A binder for this site on the DUF306 domain-containing protein from Rhodobacterales has to solve a mixed chemical problem. Aromatic rings, prolines and a leucine lie among glutamates, serines and a threonine, so covering the nonpolar surface risks taking water away from polar groups.

Target sequence: MLRVVLITSLLLPSACTGDETLSAYGAAGTEWQLQSIDGSAFAAKAILTFPEPGKIAGQAPCNRFLGSQTAPYPWFETGPLAVTRMACPELEAEDAFLKALQKMTLAEVSGDVLILSNEAGREMLFKAGG

Starting minibinder, 89 residues: GPYEKYAGRISEKRVEKFLRRQIERLEEMRAAKEEYERGGMTEEERREVEAVRRRSRRLKERLPYYTAGLDSEEIEELKREFVEAFDEL

Co-folded model of the target and the binder:
């Protein structure tokens, strides 16, 4: 199967007016599951989404987050993130995830793989999930 | 335009890696398109190819900003390969 049917982007982004962000390049409509930071497997759950043009959101290990991402693809730049304030055992992993995310300046979307990176050599690998 | 803010902010090595990946993706889609055509391309398959084509066209339009300040022989060759791969899709 899996070839897909994901036509949700056709759902009507009929706003064909200039979404220049990675949400127009295959990132929208997908829950991106973090696999690794800098080549080291990430031991907690973190999910990244692009729910609307110019938006970034998701579920960090303890908290949900929301913010802006308005850089045109392939550049990447988060704005300030609003984060809920739940404590849980995985706050150290959450801090590592949110700090890395805010340092990324480039995005590459290739099928079911999303790679965020920067010029300091940091890299975050995500895979498409369900 | 909005791209000037970002122009010249990416190292040559990073641009090379990015362009090689984009070329590979275009070549993979062209191969998939050929396979789809042999089986009688469905409407869904046609939409998939068109989505990749549309996305790549917009990226091609940004190429001058993404490669700003980089004019090495390697970068110029990769730019040509990208455009050629795009045109063949």
């Amino acid at each position: 199967m899996l070839r897909v049917v994901l036509i949700t982007s056709l759902l009507l982004p009929s706003a064909c007016t200039g979404d220049e962000t990675l949400s127009a390049y295959g990132a929208a409509g997908t829950e991106w599951q973090l696999q690794s930071i800098d080549g080291s497997a990430f031991a907690a759950k973190a999910i990244l989404t692009f729910p609307e043009p110019g938006k970034i959101a998701g579920q960090a290990p303890c908290n949900r987050f929301l913010g802006s991402q308005t850089a045109p693809y392939p550049w990447f730049e988060t704005g300030p993130l609003a984060v809920t304030r739940m404590a849980c055992p995985e706050l150290e992993a959450e801090d590592a995830f949110l700090k890395a995310l805010q340092k990324m300046t480039l995005a590459e979307v290739s099928g079911d793989v999303l790679i965020l990176s920067n010029e300091a050599g940091r890299e975050m690998l995500f895979k498409a999930g369900g | 335009g909005p791209y000037e803010k970002y122009a010249g902010r990416i190292s040559e090595k990073r641009v090379e890696k990015f362009l090689r990946r984009q070329i590979e993706r275009l070549e993979e889609m062209r191969a998939a398109k050929e396979e789809y055509e042999r089986g009688g391309m469905t409407e869904e398959e046609r939409r998939e190819v068109e989505a990749v084509r549309r996305r790549s066209r917009r990226l091609k339009e940004r190429l001058p900003y993404y490669t700003a300040g980089l004019d090495s022989e390697e970068i110029e060759e990769l730019k040509r390969e990208f455009v050629e791969a795009f045109d063949e899709l």

All structures and binding effects here were computed, not measured.

## Variant 1: R25N and E45Y

Binder R25, in helix 1, rested against target S110, while E45 in helix 2 had no lasting partner. After R25N and E45Y, the binder was expected to bind about as before. N25 only grazed S110, suggesting that the arginine had contributed little. The starting design was kept.

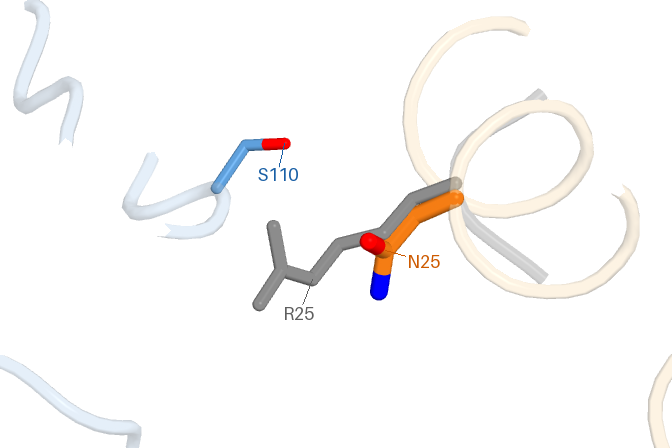
R25N beside target S110, with the old side chain gray, the new one orange and target residues blue. These views use one predicted model apiece and draw its polar contacts as dashes; only those that persist from model to model count as bonds in the text.

## Variant 2: R14N, R55L and R62F

Binder R14 touched target L106 and S117, R55 lay against target Y25, and R62 made polar bonds to target E20, Y25 and Y73. Following R14N, R55L and R62F, the binder was predicted to bind about as strongly as before. N14 hydrogen-bonded to target E119, L55 stayed on Y25, and F62 merely brushed the arginine's partners. The pose shifted, perhaps offsetting the lost bonds. The start remained the best design so far.

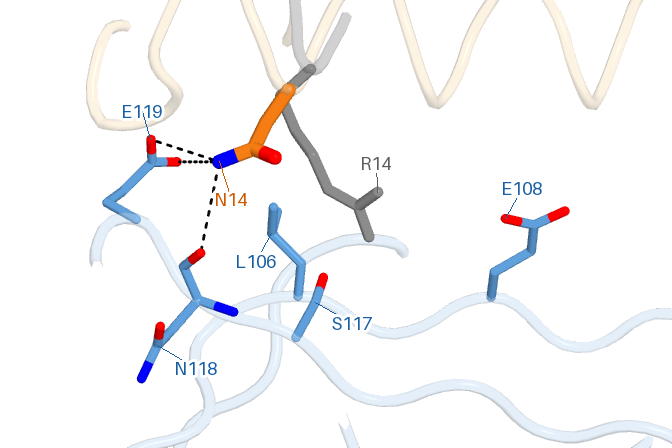
R14N near target L106, S117 and E119.

## Variant 3: R14Q and R25H

In helix 1, binder R14 hydrogen-bonded to target S117 and leaned on L106, while R25 met target S110. With R14Q and R25H, the modelled association improved greatly, and both were carried forward. Q14 and H25 kept the contacts with L106 and S110, and binder R21 and R58 gained salt bridges to target E123 and E20, respectively. Shorter side chains may have let the helix settle better, though neither mutation was tested alone.

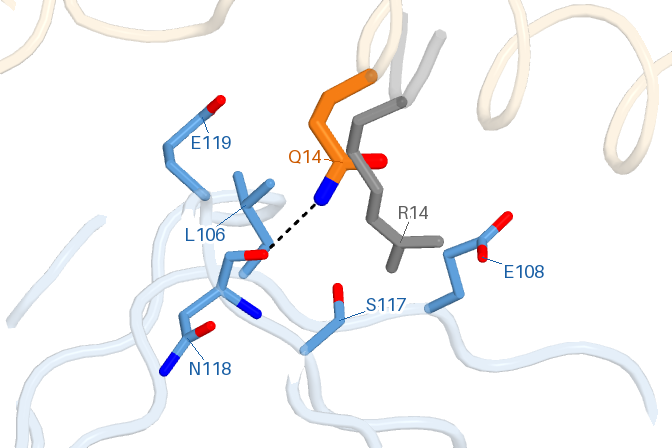
R14Q near target L106, S117 and N118.

## Variant 4: I10Q

Binder I10, in the loop before helix 1, sat against target W75 and L106. The I10Q change greatly increased predicted affinity and was kept. Q10 still touched L106 but now hydrogen-bonded to W75, while binder S11 and Q14 gained bonds to the target's E119 backbone and T105. Glutamine probably suited this border between nonpolar and polar surface by offering both methylene groups and an amide.

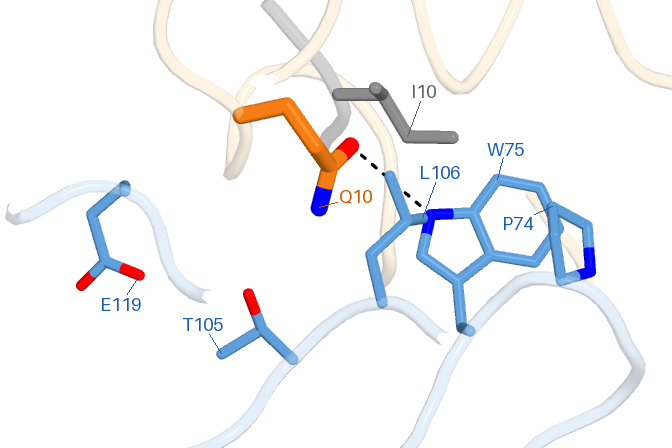
I10Q near target W75, T105 and L106.

## Variant 5: R9N, R21H and R62Q

Binder R9 skimmed target E77 and E119, R21 formed salt bridges with target E108 and E123, and R62 paired with target E20. R9N, R21H and R62Q made computed binding much weaker than in the best design so far. H21 hydrogen-bonded to E108, but those salt bridges vanished. Losing positive charge opposite the glutamates was the likely cost, although the individual effects could not be separated.

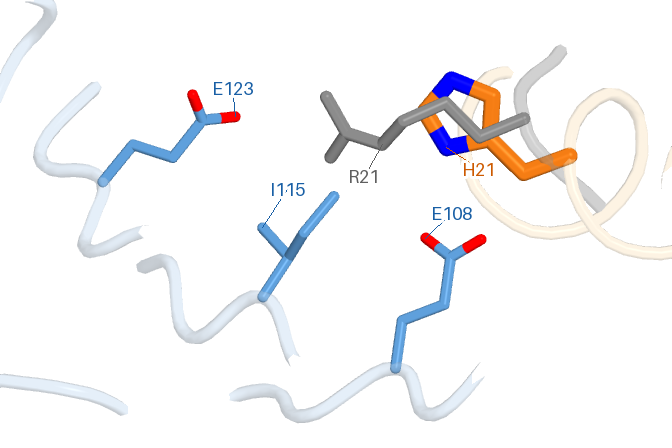
R21H near target E108, I115 and E123.

## Variant 6: F18R

Binder F18, in helix 1, nestled against target P74, L106 and E108. After F18R, the binder was predicted to bind far more loosely. R18 gained a salt bridge to target E108 and hydrogen bonds to Y73 and the A107 backbone, but left L106. Polar bonds apparently could not replace the ring's nonpolar packing.

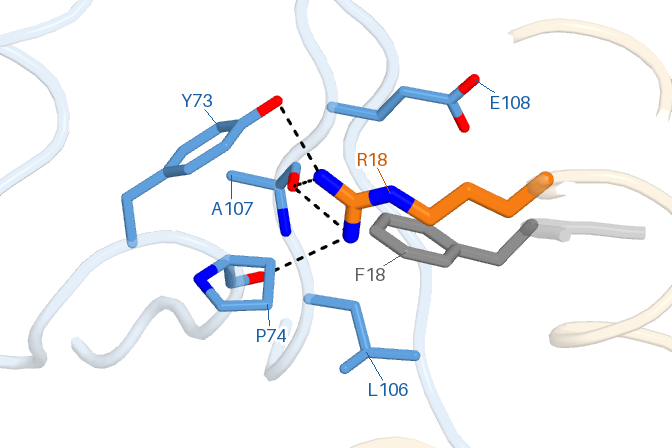
F18R among target Y73, P74, L106, A107 and E108.

## Variant 7: F18L and H25F

Binder F18 covered target P74, L106 and E108, and H25 touched target S110. Following F18L and H25F, the binder was expected to bind more weakly. F25 extended to target G111, but L18 no longer reached P74. The lost proline contact was a plausible cause, though the mutations came together.

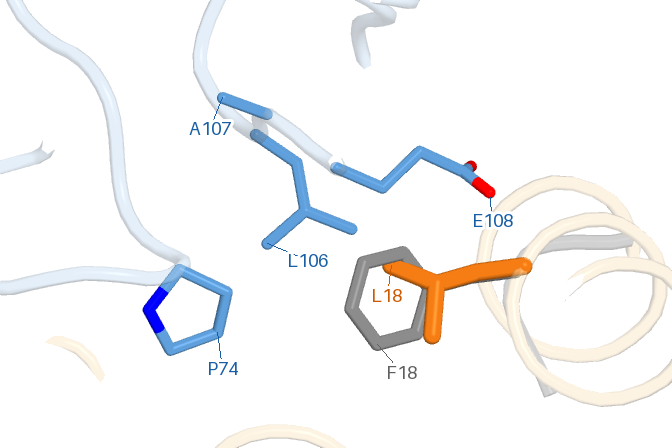
F18L near target P74, L106 and E108.

## Variant 8: Q14F

Binder Q14 hydrogen-bonded to target T105, S117 and the backbone at S117 and E119. With Q14F, the modelled association deteriorated sharply. F14 lay against target N118 and E119 without any of those bonds, and binder S11 lost its bond to E119. This polar patch seemed to need a hydrogen-bonding partner.

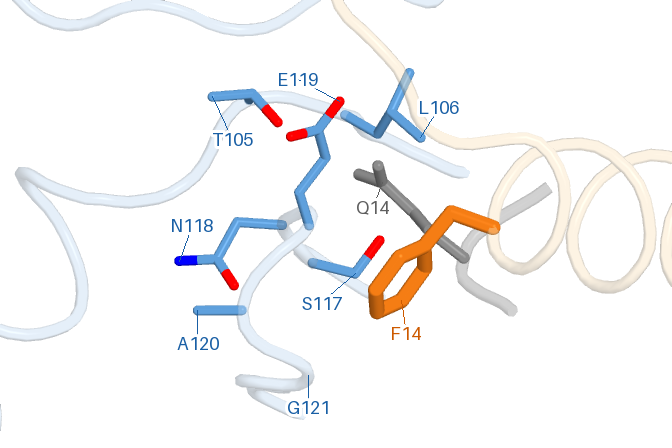
Q14F near target T105, S117, N118 and E119.

## Variant 9: F18W

Binder F18 spanned target P74, L106 and E108. The F18W change greatly decreased predicted affinity. W18 retained those contacts and added target Y73 and a bond to the A107 backbone, yet binder S11 and Q14 lost bonds to the target backbone. The larger ring may have displaced its neighbours.

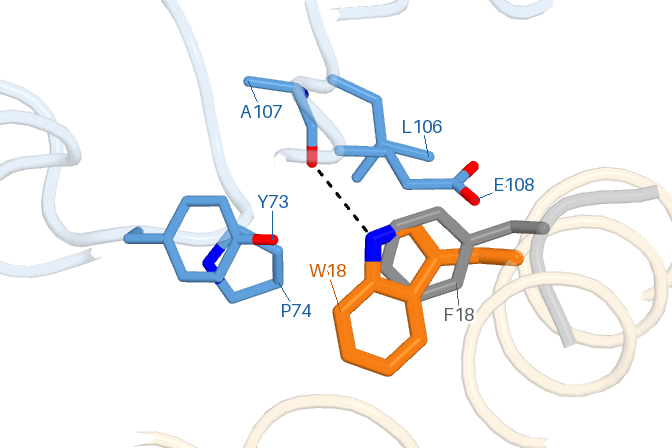
F18W among target Y73, P74, L106 and A107.

## Variant 10: Y6S, R9W and Y65W

Binder Y6 covered target A71, P72 and W75, R9 grazed target E77 and E119, and Y65 met W75 from helix 2. Y6S, R9W and Y65W made predicted binding much weaker. The binder could not be placed reliably, so no new contacts could explain the result. Disturbed aromatic packing around W75 was one possibility.

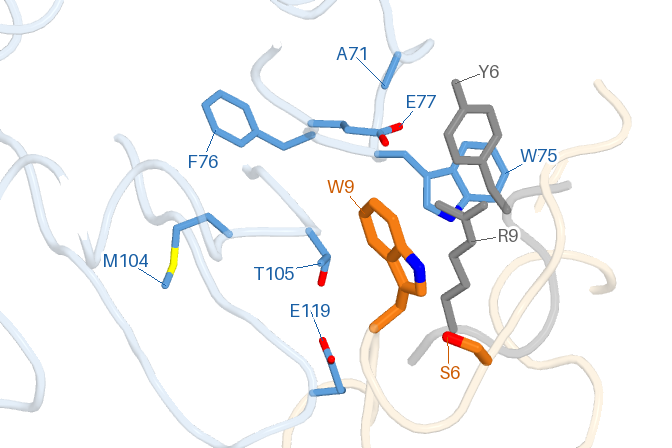
Y6S and R9W laid onto the earlier design's pose, near target A71, W75 and E77.

## Variant 11: H25F, R55Q and R58V

Binder H25 touched target S110. In helix 2, R55 lay on target Y25 and Y73, and R58 hydrogen-bonded to target Y25. After H25F, R55Q and R58V, the binder was predicted to bind more tightly, becoming the best design so far. F25 covered target S110 and G111, Q55 bonded to the target backbone at Y25 and V109, and V58 rested on Y25. The gain may have come from packing and backbone bonds together.

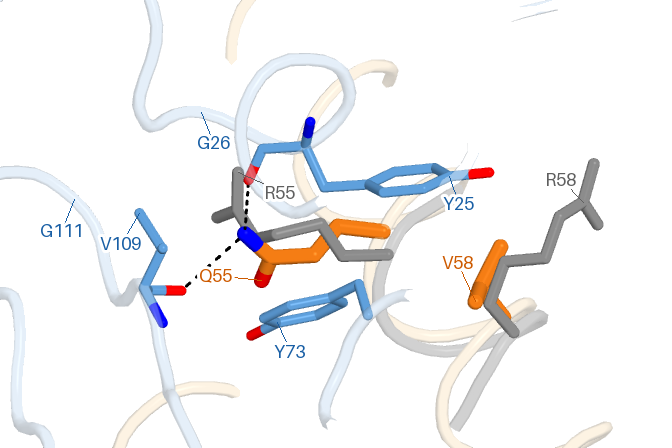
R55Q and R58V near target Y25, Y73 and V109.

## Variant 12: S11K, K17L and F18E

Binder S11 bonded to the target's E119 backbone, K17 brushed target E123, and F18 sat on target P74, L106 and E108. Following S11K, K17L and F18E, the binder was predicted to bind far more weakly. No dependable arrangement of the complex emerged. A carboxylate facing nonpolar surface and E108 would probably be costly, but the other mutations may have contributed.

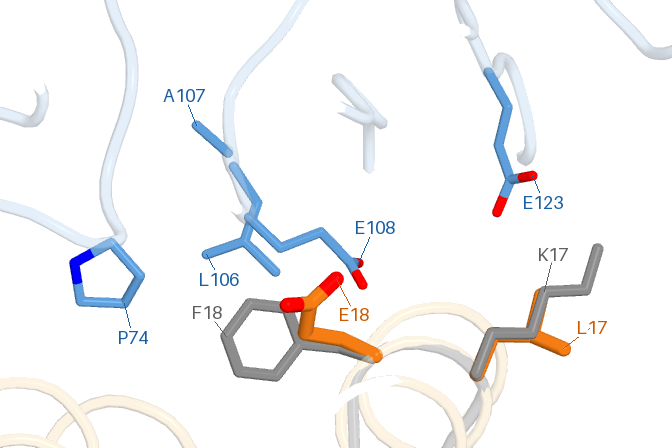
F18E and K17L laid onto the earlier design's pose, near target P74, L106, E108 and E123.

## Variant 13: R9P, F18Y and F25Q

Binder R9 now formed a salt bridge with target E77, F18 occupied its patch at target P74 and L106, and F25 covered target S110 and G111. With R9P, F18Y and F25Q, the computed association deteriorated. Y18 added a hydrogen bond to the target's A107 backbone, and Q25 bonded to S110 but left G111. P9 lost the salt bridge. The new bonds perhaps failed to repay these losses and the cost of burying polar groups.

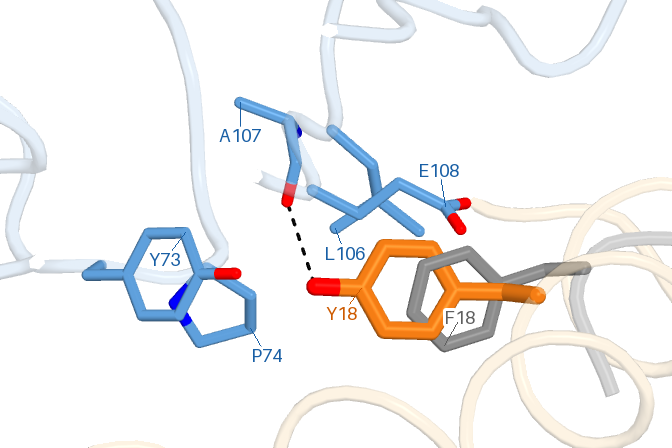
F18Y near target P74, L106, A107 and E108.

## Variant 14: F25R and V58R

Binder F25 lay over target S110 and G111, and V58 against target Y25. The F25R and V58R changes, restoring the starting residues, decreased predicted affinity. R25 bonded to the target's V109 backbone and R58 to target Y25, but the G111 contact disappeared, as did binder Q22's bond to S110. Since Q55 remained, F25, V58 or both apparently helped in their own right.

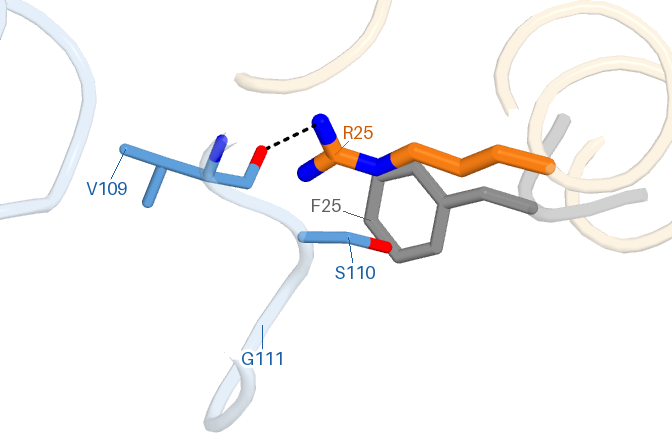
F25R beside target V109, S110 and G111.

## Variant 15: Q10Y and Q14G

Binder Q10 hydrogen-bonded to target W75, and Q14 to target T105 and S117. Q10Y and Q14G made modelled binding much weaker. Y10 spread across target W75, T105, L106 and E119 and bonded to T105, whereas G14 made no lasting contact. The ring probably could not make up for the missing amides, and glycine may also have destabilized helix 1.

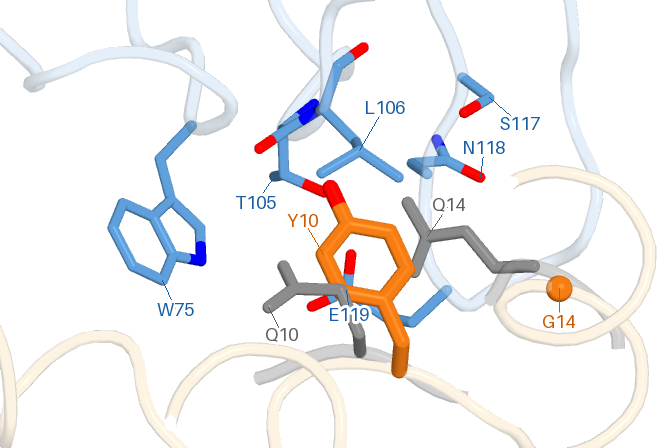
Q10Y and Q14G near target W75, T105, L106 and S117.

## Variant 16: Q14Y and F25S

Binder Q14 bonded to target T105 and to both the side chain and backbone of S117, while F25 covered target S110 and G111. After Q14Y and F25S, the binder was expected to bind far more loosely. Y14 kept only the bond to the S117 side chain, and S25 scarcely reached S110. As with Q14F, a ring seemed a poor substitute for the amide, though lost packing at position 25 may also have mattered.

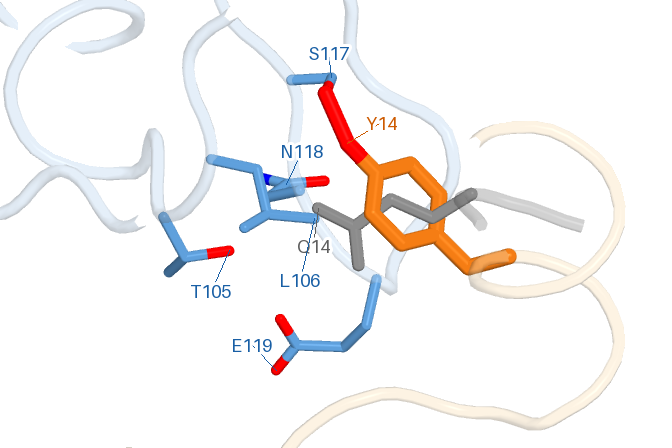
Q14Y near target T105, S117, N118 and E119.

## What the predictions favor

The best design overall was variant 11, carrying I10Q, R14Q, R25F, R55Q and R58V. It was predicted to bind far better than the start, with a confidently modelled interface.

Final sequence: GPYEKYAGRQSEKQVEKFLRRQIEFLEEMRAAKEEYERGGMTEEERREVEAVRRQSRVLKERLPYYTAGLDSEEIEELKREFVEAFDEL

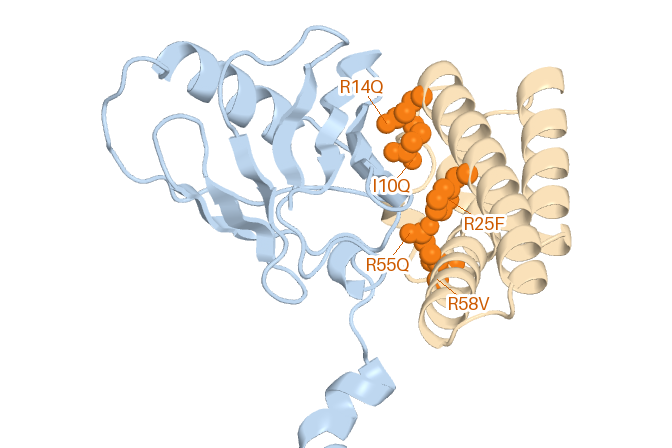
The final complex, with the target pale blue, the binder pale orange and side chains that differ from the start as orange spheres.

The predictions favor glutamine at binder positions 10 and 14, hydrogen-bonding to target W75, T105 and S117, and phenylalanine at 18, covering target P74 and L106. On evidence from combined mutations, they also favor nonpolar side chains at 25 and 58, alongside a glutamine at 55 that reaches the target backbone. Similarly indirect evidence supports keeping binder R21 and R62 opposite target glutamates, and binder Y6 and Y65 around target W75.

They argue against charge or extra bulk at binder position 18, rings or glycine at 14, and removing several salt bridges at once. Added contacts were no guarantee of better predicted binding, especially when the hydrogen bonds made by binder S11 and Q14 were lost in exchange.